# Designing a Minibinder for a Terminase Small Subunit

How does a small protein grip a surface crowded with arginine and lysine? Those side chains are long, flexible and comfortable in water, so a partner has to offer them something better than solvent. That was the problem posed by our target, the terminase small subunit from Bifidobacterium.

The target sequence: MSLPNSGYDGKPPRFPLADYRIENVTNDDGRVYDEEGSQSFKRRERKLWRELWKTSQACAWSLPQYQYMVYDVAMYCRLMVISETSTAKAADRALIPRYADRIGMSAAGLASLGWKIAPDEFAQRRMERDITEQQANGDGMTVRKRRLRAS

We began with this 82-residue minibinder: SLEEELKEVMGEKAEQIGIPVDMIVPSEKYGGDIAFELDIYDDDDPEFNIWWVNPDNDLDNEPLADYKDADEAIEKLKEILQ

This is the structural model for those sequences.
Amino acid sequence: MSLPNSGYDGKPPRFPLADYRIENVTNDDGRVYDEEGSQSFKRRERKLWRELWKTSQACAWSLPQYQYMVYDVAMYCRLMVISETSTAKAADRALIPRYADRIGMSAAGLASLGWKIAPDEFAQRRMERDITEQQANGDGMTVRKRRLRAS
Amino acid sequence: SLEEELKEVMGEKAEQIGIPVDMIVPSEKYGGDIAFELDIYDDDDPEFNIWWVNPDNDLDNEPLADYKDADEAIEKLKEILQ
Repeated sequence: MSLPNSGYDGKPPRFPLADYRIENVTNDDGRVYDEEGSQSFKRRERKLWRELWKTSQACAWSLPQYQYMVYDVAMYCRLMVISETSTAKAADRALIPRYADRIGMSAAGLASLGWKIAPDEFAQRRMERDITEQQANGDGMTVRKRRLRAS
Repeated sequence: SLEEELKEVMGEKAEQIGIPVDMIVPSEKYGGDIAFELDIYDDDDPEFNIWWVNPDNDLDNEPLADYKDADEAIEKLKEILQ
């Protein structure tokens, strides 16, 4: 599937995760909600969410068959923001490449999903070739292979 | 801070109509849930979002409106929840 290099130009969907809570341990083992830290985290997370939804991959995430990925995109977004903090754990950072692969935010992920990032012009020409080969159908398998190699 | 001031103003305005900020309520008129949310992306860049949300699948949602201005957002929310 070819994804336009111009990216997604729609509104991002509603962020699906509950707000991340930051709590600090007090001297007596108590926990105190860090409202400023939690709000700063939320601002950074929502800003990154907005940026993720401008990518070519978001064109795929917006399709009904990939709606299930939206939760994984949100988890990736959260892990990226966690990784920016001085308290990020190695286990949190280790999850980032796995989520990136699952949502197509890596070369390996794109290859595994069968996604290619191309200019809109290339995506259109490839789509036109695929449609023409399906409609022509006389020697479709051989003709399709030759046209796909040309793209 | 500016963020705290905006949340207090928005909270006060939402309470005037009986609906708190950052909430989801069912709507028979729209056949689903209405979410009203405040997001602040930079120190002075608020976005008031109103969503329709499928109550059986919260990943199925549609934007109904978004505003930079709290008064406009509240007026639209009142119209939606009428």

The site included a target loop running from K11 to P16, a helix bearing R43, R46, K47 and R50, and a helical patch around Q67. Every structure and every effect on binding here came from computational prediction, and none was measured. Each mutant was built on the running best and compared with it.

## 1. N61R

With N61R, the predicted association with the target deteriorated sharply. In the binder's fifth strand, N61 had lain against target R14 and hydrogen-bonded to its backbone. The mutant could not be placed reliably, perhaps because a long, positive side chain suited neither that short backbone contact nor the neighbouring arginine. We kept asparagine.

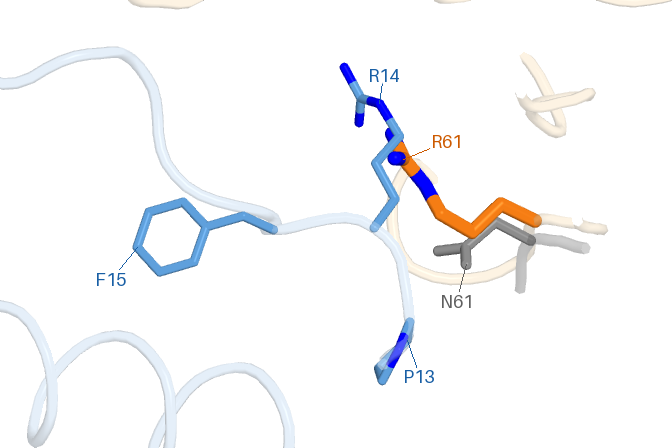
N61R laid onto the earlier pose, with the old side chain in gray, the new one in orange, and target P13, R14 and F15 in blue. Dashes in these pictures mark polar contacts in a single prediction; the text counts only contacts that most of the models share.

## 2. D42N

Carrying D42N, the modelled complex appeared far less stable than the running best. Binder D42, in the third strand, had formed a salt bridge with target K47. Asparagine kept the shape and removed the charge, and no trustworthy pose emerged. That alone could not tell us whether the lost charge or the new amide was responsible.

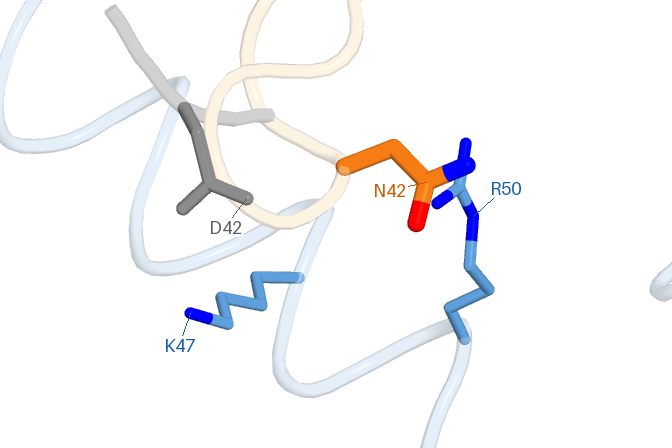
D42N superimposed on the earlier pose, beside target K47 and R50.

## 3. A35F

For the A35F mutant, predicted binding fell steeply. A35, also in the binder's third strand, had only grazed target R14, and with phenylalanine the docking became uncertain. There may simply have been no room for a ring where a methyl group had been.

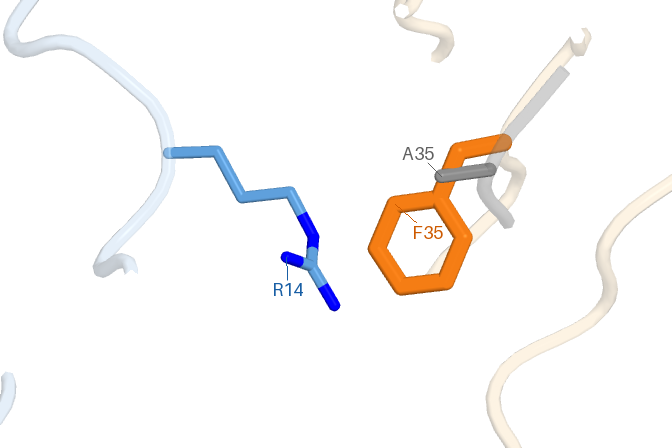
A35F beside target R14.

## 4. I40L

Our model estimated that I40L diminished binding. Both isomers rested against target R43 from the third strand, so the differences lay elsewhere. Binder D45 lost its salt bridge to target R50, and binder N49 its hydrogen bond to target K11. A new hydrogen bond from binder Y41 to R50 and relief of a like-charge pairing apparently did not compensate. Isoleucine's beta branch, which suits strands, may have held the sheet in better alignment.

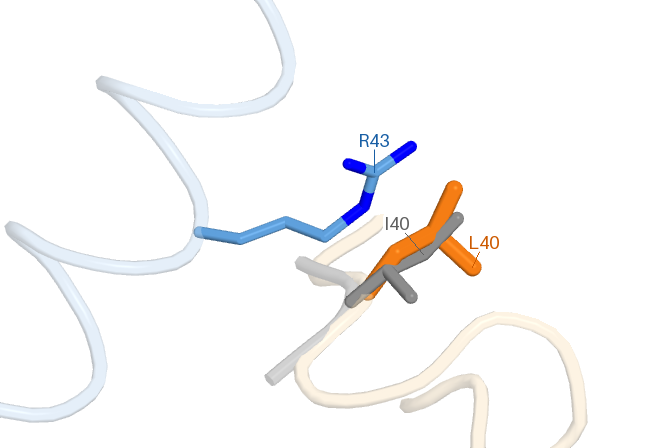
I40L next to target R43.

## 5. W51D

With W51D, the computed association seemed to weaken drastically. From the binder's fourth strand, W51 had spread its ring across target K11, P13 and R14. Aspartate might look attractive between positive residues, but it gave no dependable pose, suggesting that charge could not replace that broad surface.

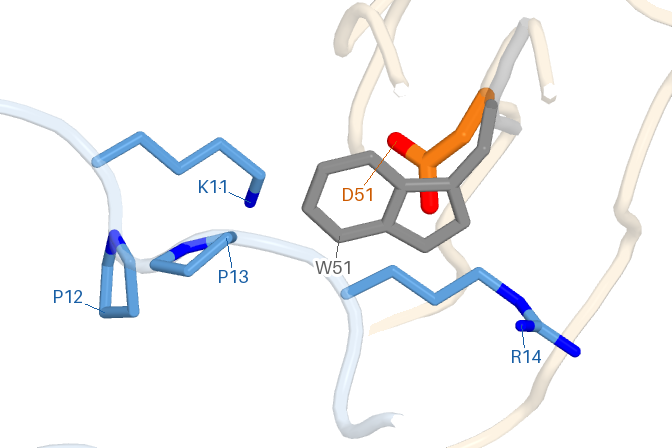
W51D laid onto the earlier pose, with target K11, P12, P13 and R14.

## 6. W51M

Carrying W51M, the predicted complex looked much less stable than the running best. Methionine preserved hydrophobic character, yet the binder again found no convincing placement. The target loop probably needed the flat, rigid face of tryptophan, a good match for proline and for the carbon stems of lysine and arginine.

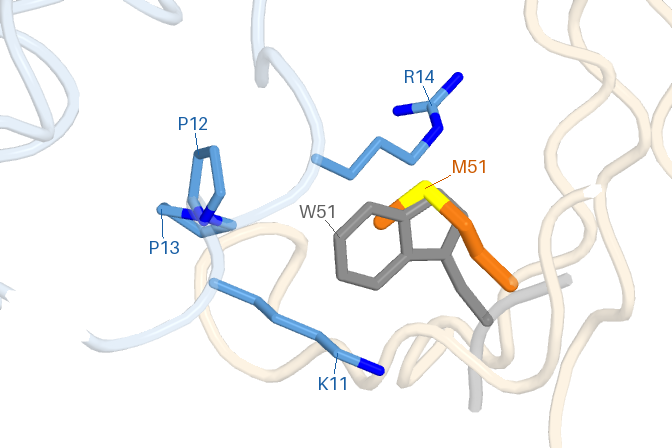
W51M alongside the target stretch from K11 to R14.

## 7. L59N

For the L59N mutant, binding was expected to deteriorate severely. In a binder loop, L59 had nestled among target P16, Q67 and V70, with a backbone hydrogen bond to Q67. Asparagine merely brushed target P16 and Y71. The binder shifted, breaking the links from its E3 to target R43 and from its N57 to target Q67. A polar amide seemed poorly suited to this largely greasy patch.

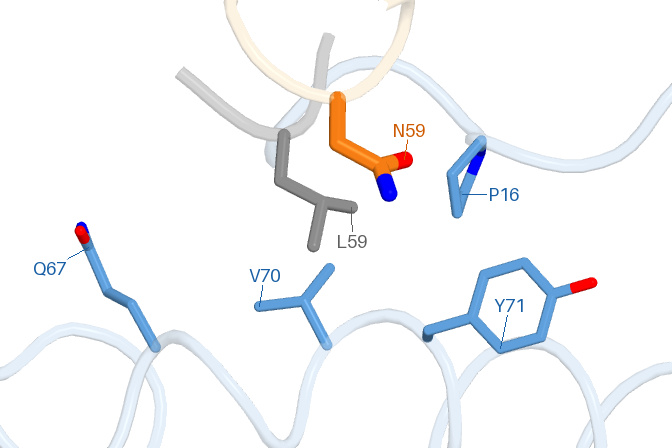
L59N among target P16, Q67, V70 and Y71.

## 8. E3K

Our model estimated that E3K boosted binding. In the binder's first helix, E3 had touched target Q39 and formed a salt bridge with R43, whereas lysine made no lasting contact. Why would giving up a salt bridge help? An unfavourable approach between binder E4 and target E36 also disappeared, which may have outweighed the loss. This mutant became the running best.

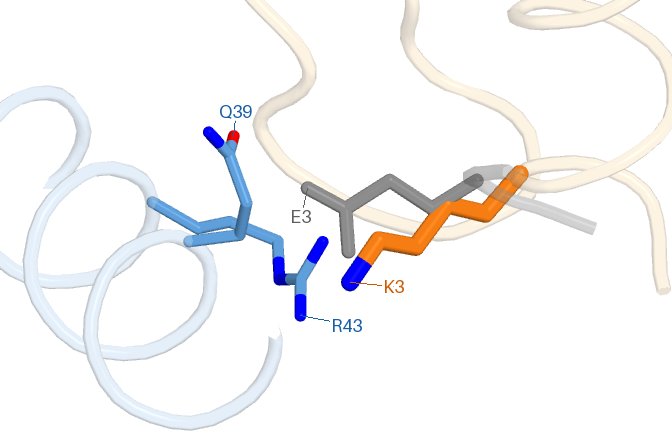
E3K with target Q39 and R43.

## 9. E37R

With E37R, the modelled association deteriorated badly. E37, in the binder's third strand, had leaned on target R14 and paired with its charge. After the reversal, no reliable binding arrangement remained, most likely because attraction had turned into repulsion between arginines.

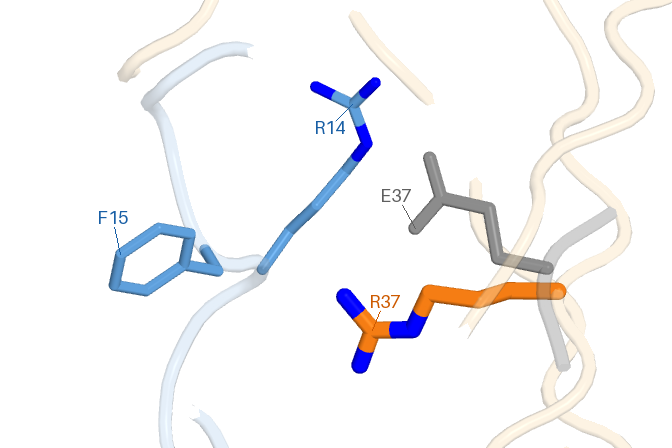
E37R overlaid on the earlier pose, near target R14 and F15.

## 10. P46Q

Carrying P46Q, the computed complex appeared more stable than the running best. Neither residue at this fourth-strand position touched the target consistently, and binder N57 lost its hydrogen bond to target Q67, so the contacts did not explain the gain. Removing proline may have relaxed the strand. We carried P46Q forward with E3K.

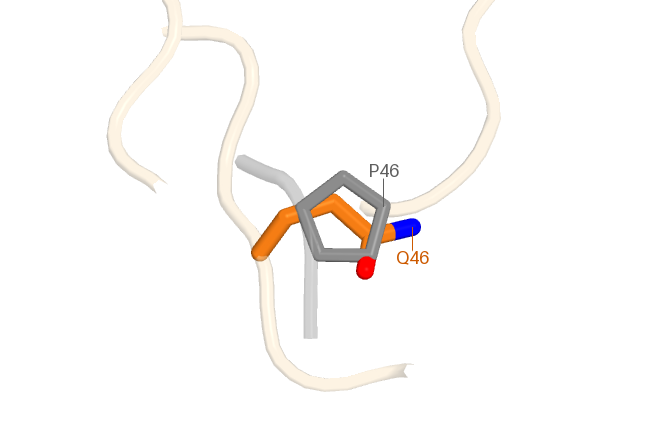
P46Q, with no target residue near enough to draw.

## 11. D42Q

For the D42Q mutant, predicted binding dropped a long way. Glutamine lay against target R44 and K47 in place of the old salt bridge. Binder D43 picked up the pairing with K47, while binder D39 lost its packing against target R46. Both amides had now fared poorly here, possibly because they disturbed the neighbouring contacts.

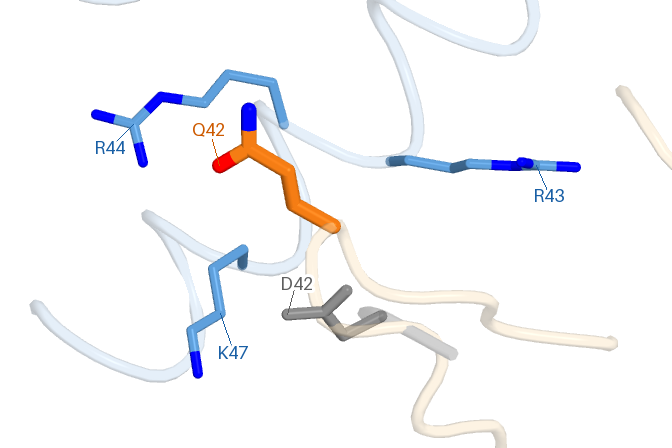
D42Q beside target R43, R44 and K47.

## 12. D39L

Our model estimated that D39L weakened binding. Leucine kept this third-strand position in contact with target R46 but gave up the salt bridge. Binder E37 also let go of target R14, although binder P20 and A35 gained contacts with target Q39 and R14, respectively. The extra packing apparently did not repay the lost charge pairs.

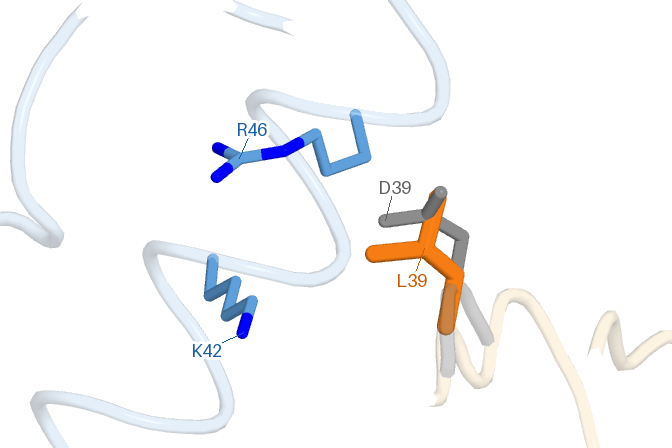
D39L with target K42 and R46.

## 13. L38P

With L38P, the predicted association seemed to hold. Leucine and proline alike only skimmed target K42, though binder I40 slipped away from target R43. Proline often disrupts a sheet, but this spot in the third strand appeared to tolerate it. With nothing gained, leucine stayed.

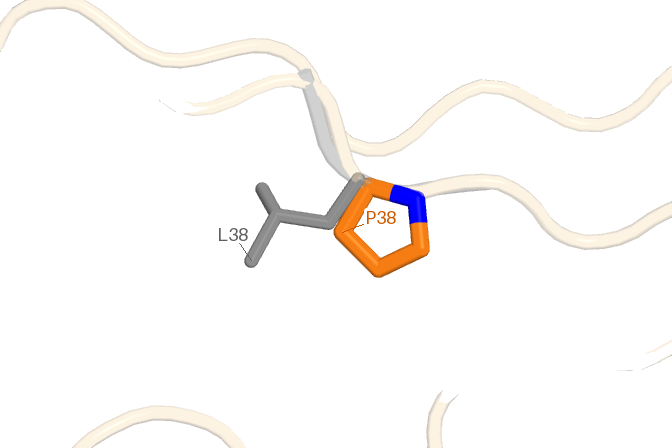
L38P, with no target residue within drawing distance.

## 14. Y41D

Carrying Y41D, the modelled complex appeared far less stable than the running best. The third-strand tyrosine had stretched along target R46, K47 and R50, whereas aspartate scarcely reached the latter two. The binder moved, its D39 gained a salt bridge to target R50, and its D22 and D42 lost theirs to target K42 and K47. The ring had probably acted as a platform that positioned the surrounding charges.

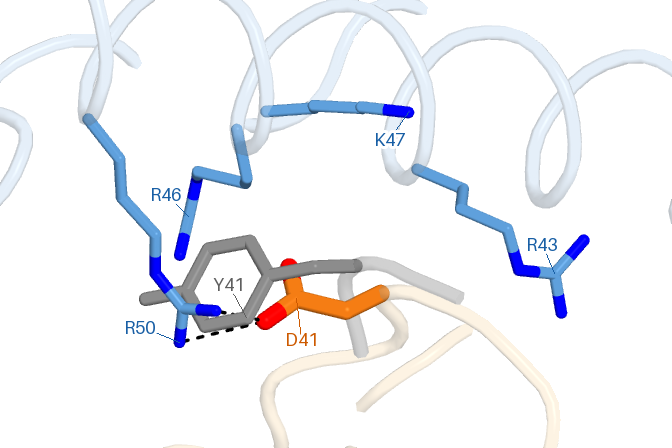
Y41D facing target R43, R46, K47 and R50.

## 15. E15I

For the E15I mutant, binding was predicted to improve. Position 15, in the binder's first strand, made no persistent contact before or after. However, binder I19 now settled against target S38 and made backbone hydrogen bonds to target D19 and K42. Binder D22 no longer sat close to the like charge of target D19, though binder D39 lost packing on target R46. Isoleucine may have steadied the strand and repositioned the following loop. We added E15I to the running best.

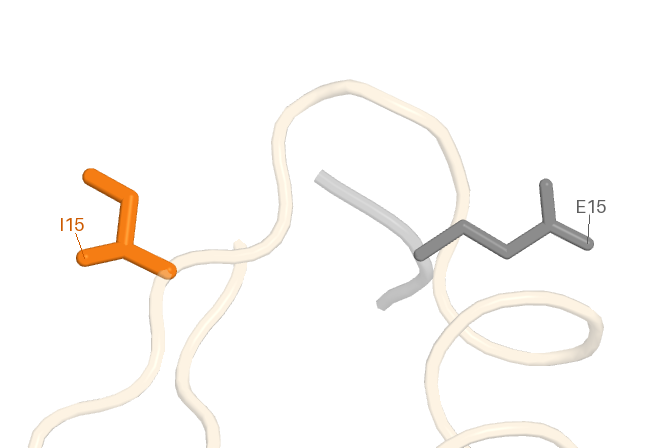
E15I with the old binder laid onto the new pose and no target residue close enough to show.

## 16. D43E

Our model estimated that D43E left binding essentially unchanged. From a binder loop, D43 had formed a salt bridge with target R43, while the longer glutamate found no regular partner. That bridge seemed to contribute little, and the mutation was not kept.

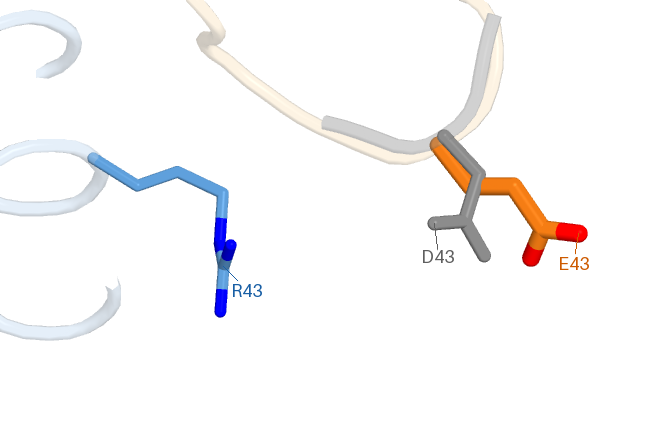
D43E near target R43.

## 17. E37D

With E37D, the computed association stayed about level. The shorter acid stopped packing against target R14 but preserved the salt bridge. Set beside E37R, this suggested that charge mattered more than length here. We retained glutamate.

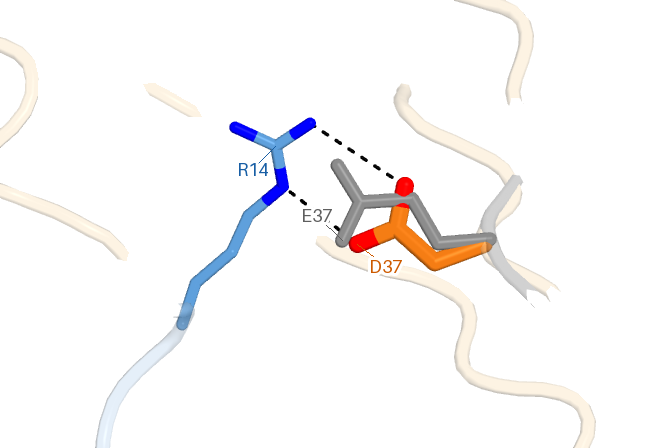
E37D and target R14, with the old binder laid onto the new pose.

## 18. I19D

Carrying I19D, the predicted complex appeared about as stable as the running best. This binder loop residue traded packing on target S38 and Q39 for a hydrogen bond to target Y33, and both it and binder D22 came near the negative charge of target D19. Its backbone hydrogen bonds to target D19 and K42 survived, which may explain the tolerance. Isoleucine remained.

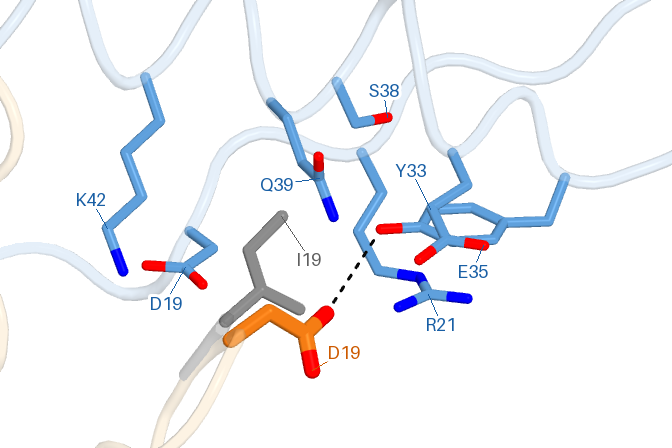
I19D amid target residues including D19, Y33, S38, Q39 and K42.

## 19. D42S

For the D42S mutant, predicted binding persisted roughly unchanged. Serine gave up the salt bridge to target K47 and made no stable contact, while binder Y41 came to rest against that lysine. The bridge was therefore dispensable, at least in this background, and lost charge alone could not readily explain the amide mutants. Serine's small size, or the presence of E15I, may have mattered. We kept aspartate.

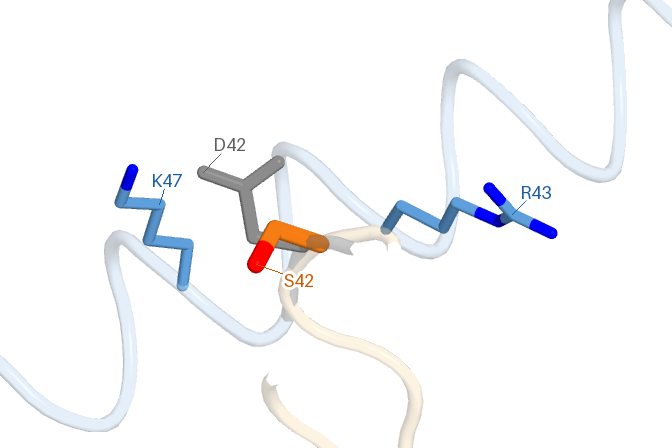
D42S with target R43 and K47.

## What the target wanted

The best design overall combined E3K, P46Q and E15I, and its predicted binding was far better than at the start, with a confidently modelled interface.

Its sequence: SLKEELKEVMGEKAIQIGIPVDMIVPSEKYGGDIAFELDIYDDDDQEFNIWWVNPDNDLDNEPLADYKDADEAIEKLKEILQ

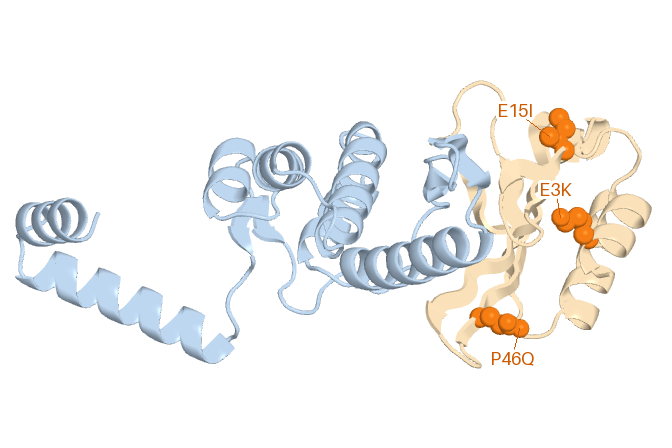
The final complex, with the target in pale blue, the binder in pale orange, and the side chains changed by E3K, P46Q and E15I as orange spheres.

The predictions favored large nonpolar contacts set among acids. Binder W51 needed its broad ring against the target's K11 to R14 loop, binder Y41 an aromatic face along target R46 and R50, and binder L59 a hydrophobic side chain near target P16 and V70. Around them, the models preferred an acid of either length at binder position 37 for target R14, aspartate at 39 for target R46, and asparagine at 61 for the R14 backbone. They also favored a small residue at binder position 35, isoleucine at 40, and aspartate or serine at 42, while position 19 seemed to work mainly through its backbone.

The changes to avoid were arginine facing target R14, bulk at binder position 35, amides at 42, and trading the rings or L59 for small polar groups. Every predicted gain came from a new residue with no regular target contact of its own, so the predictions favored preserving the central contacts and adjusting the scaffold around them.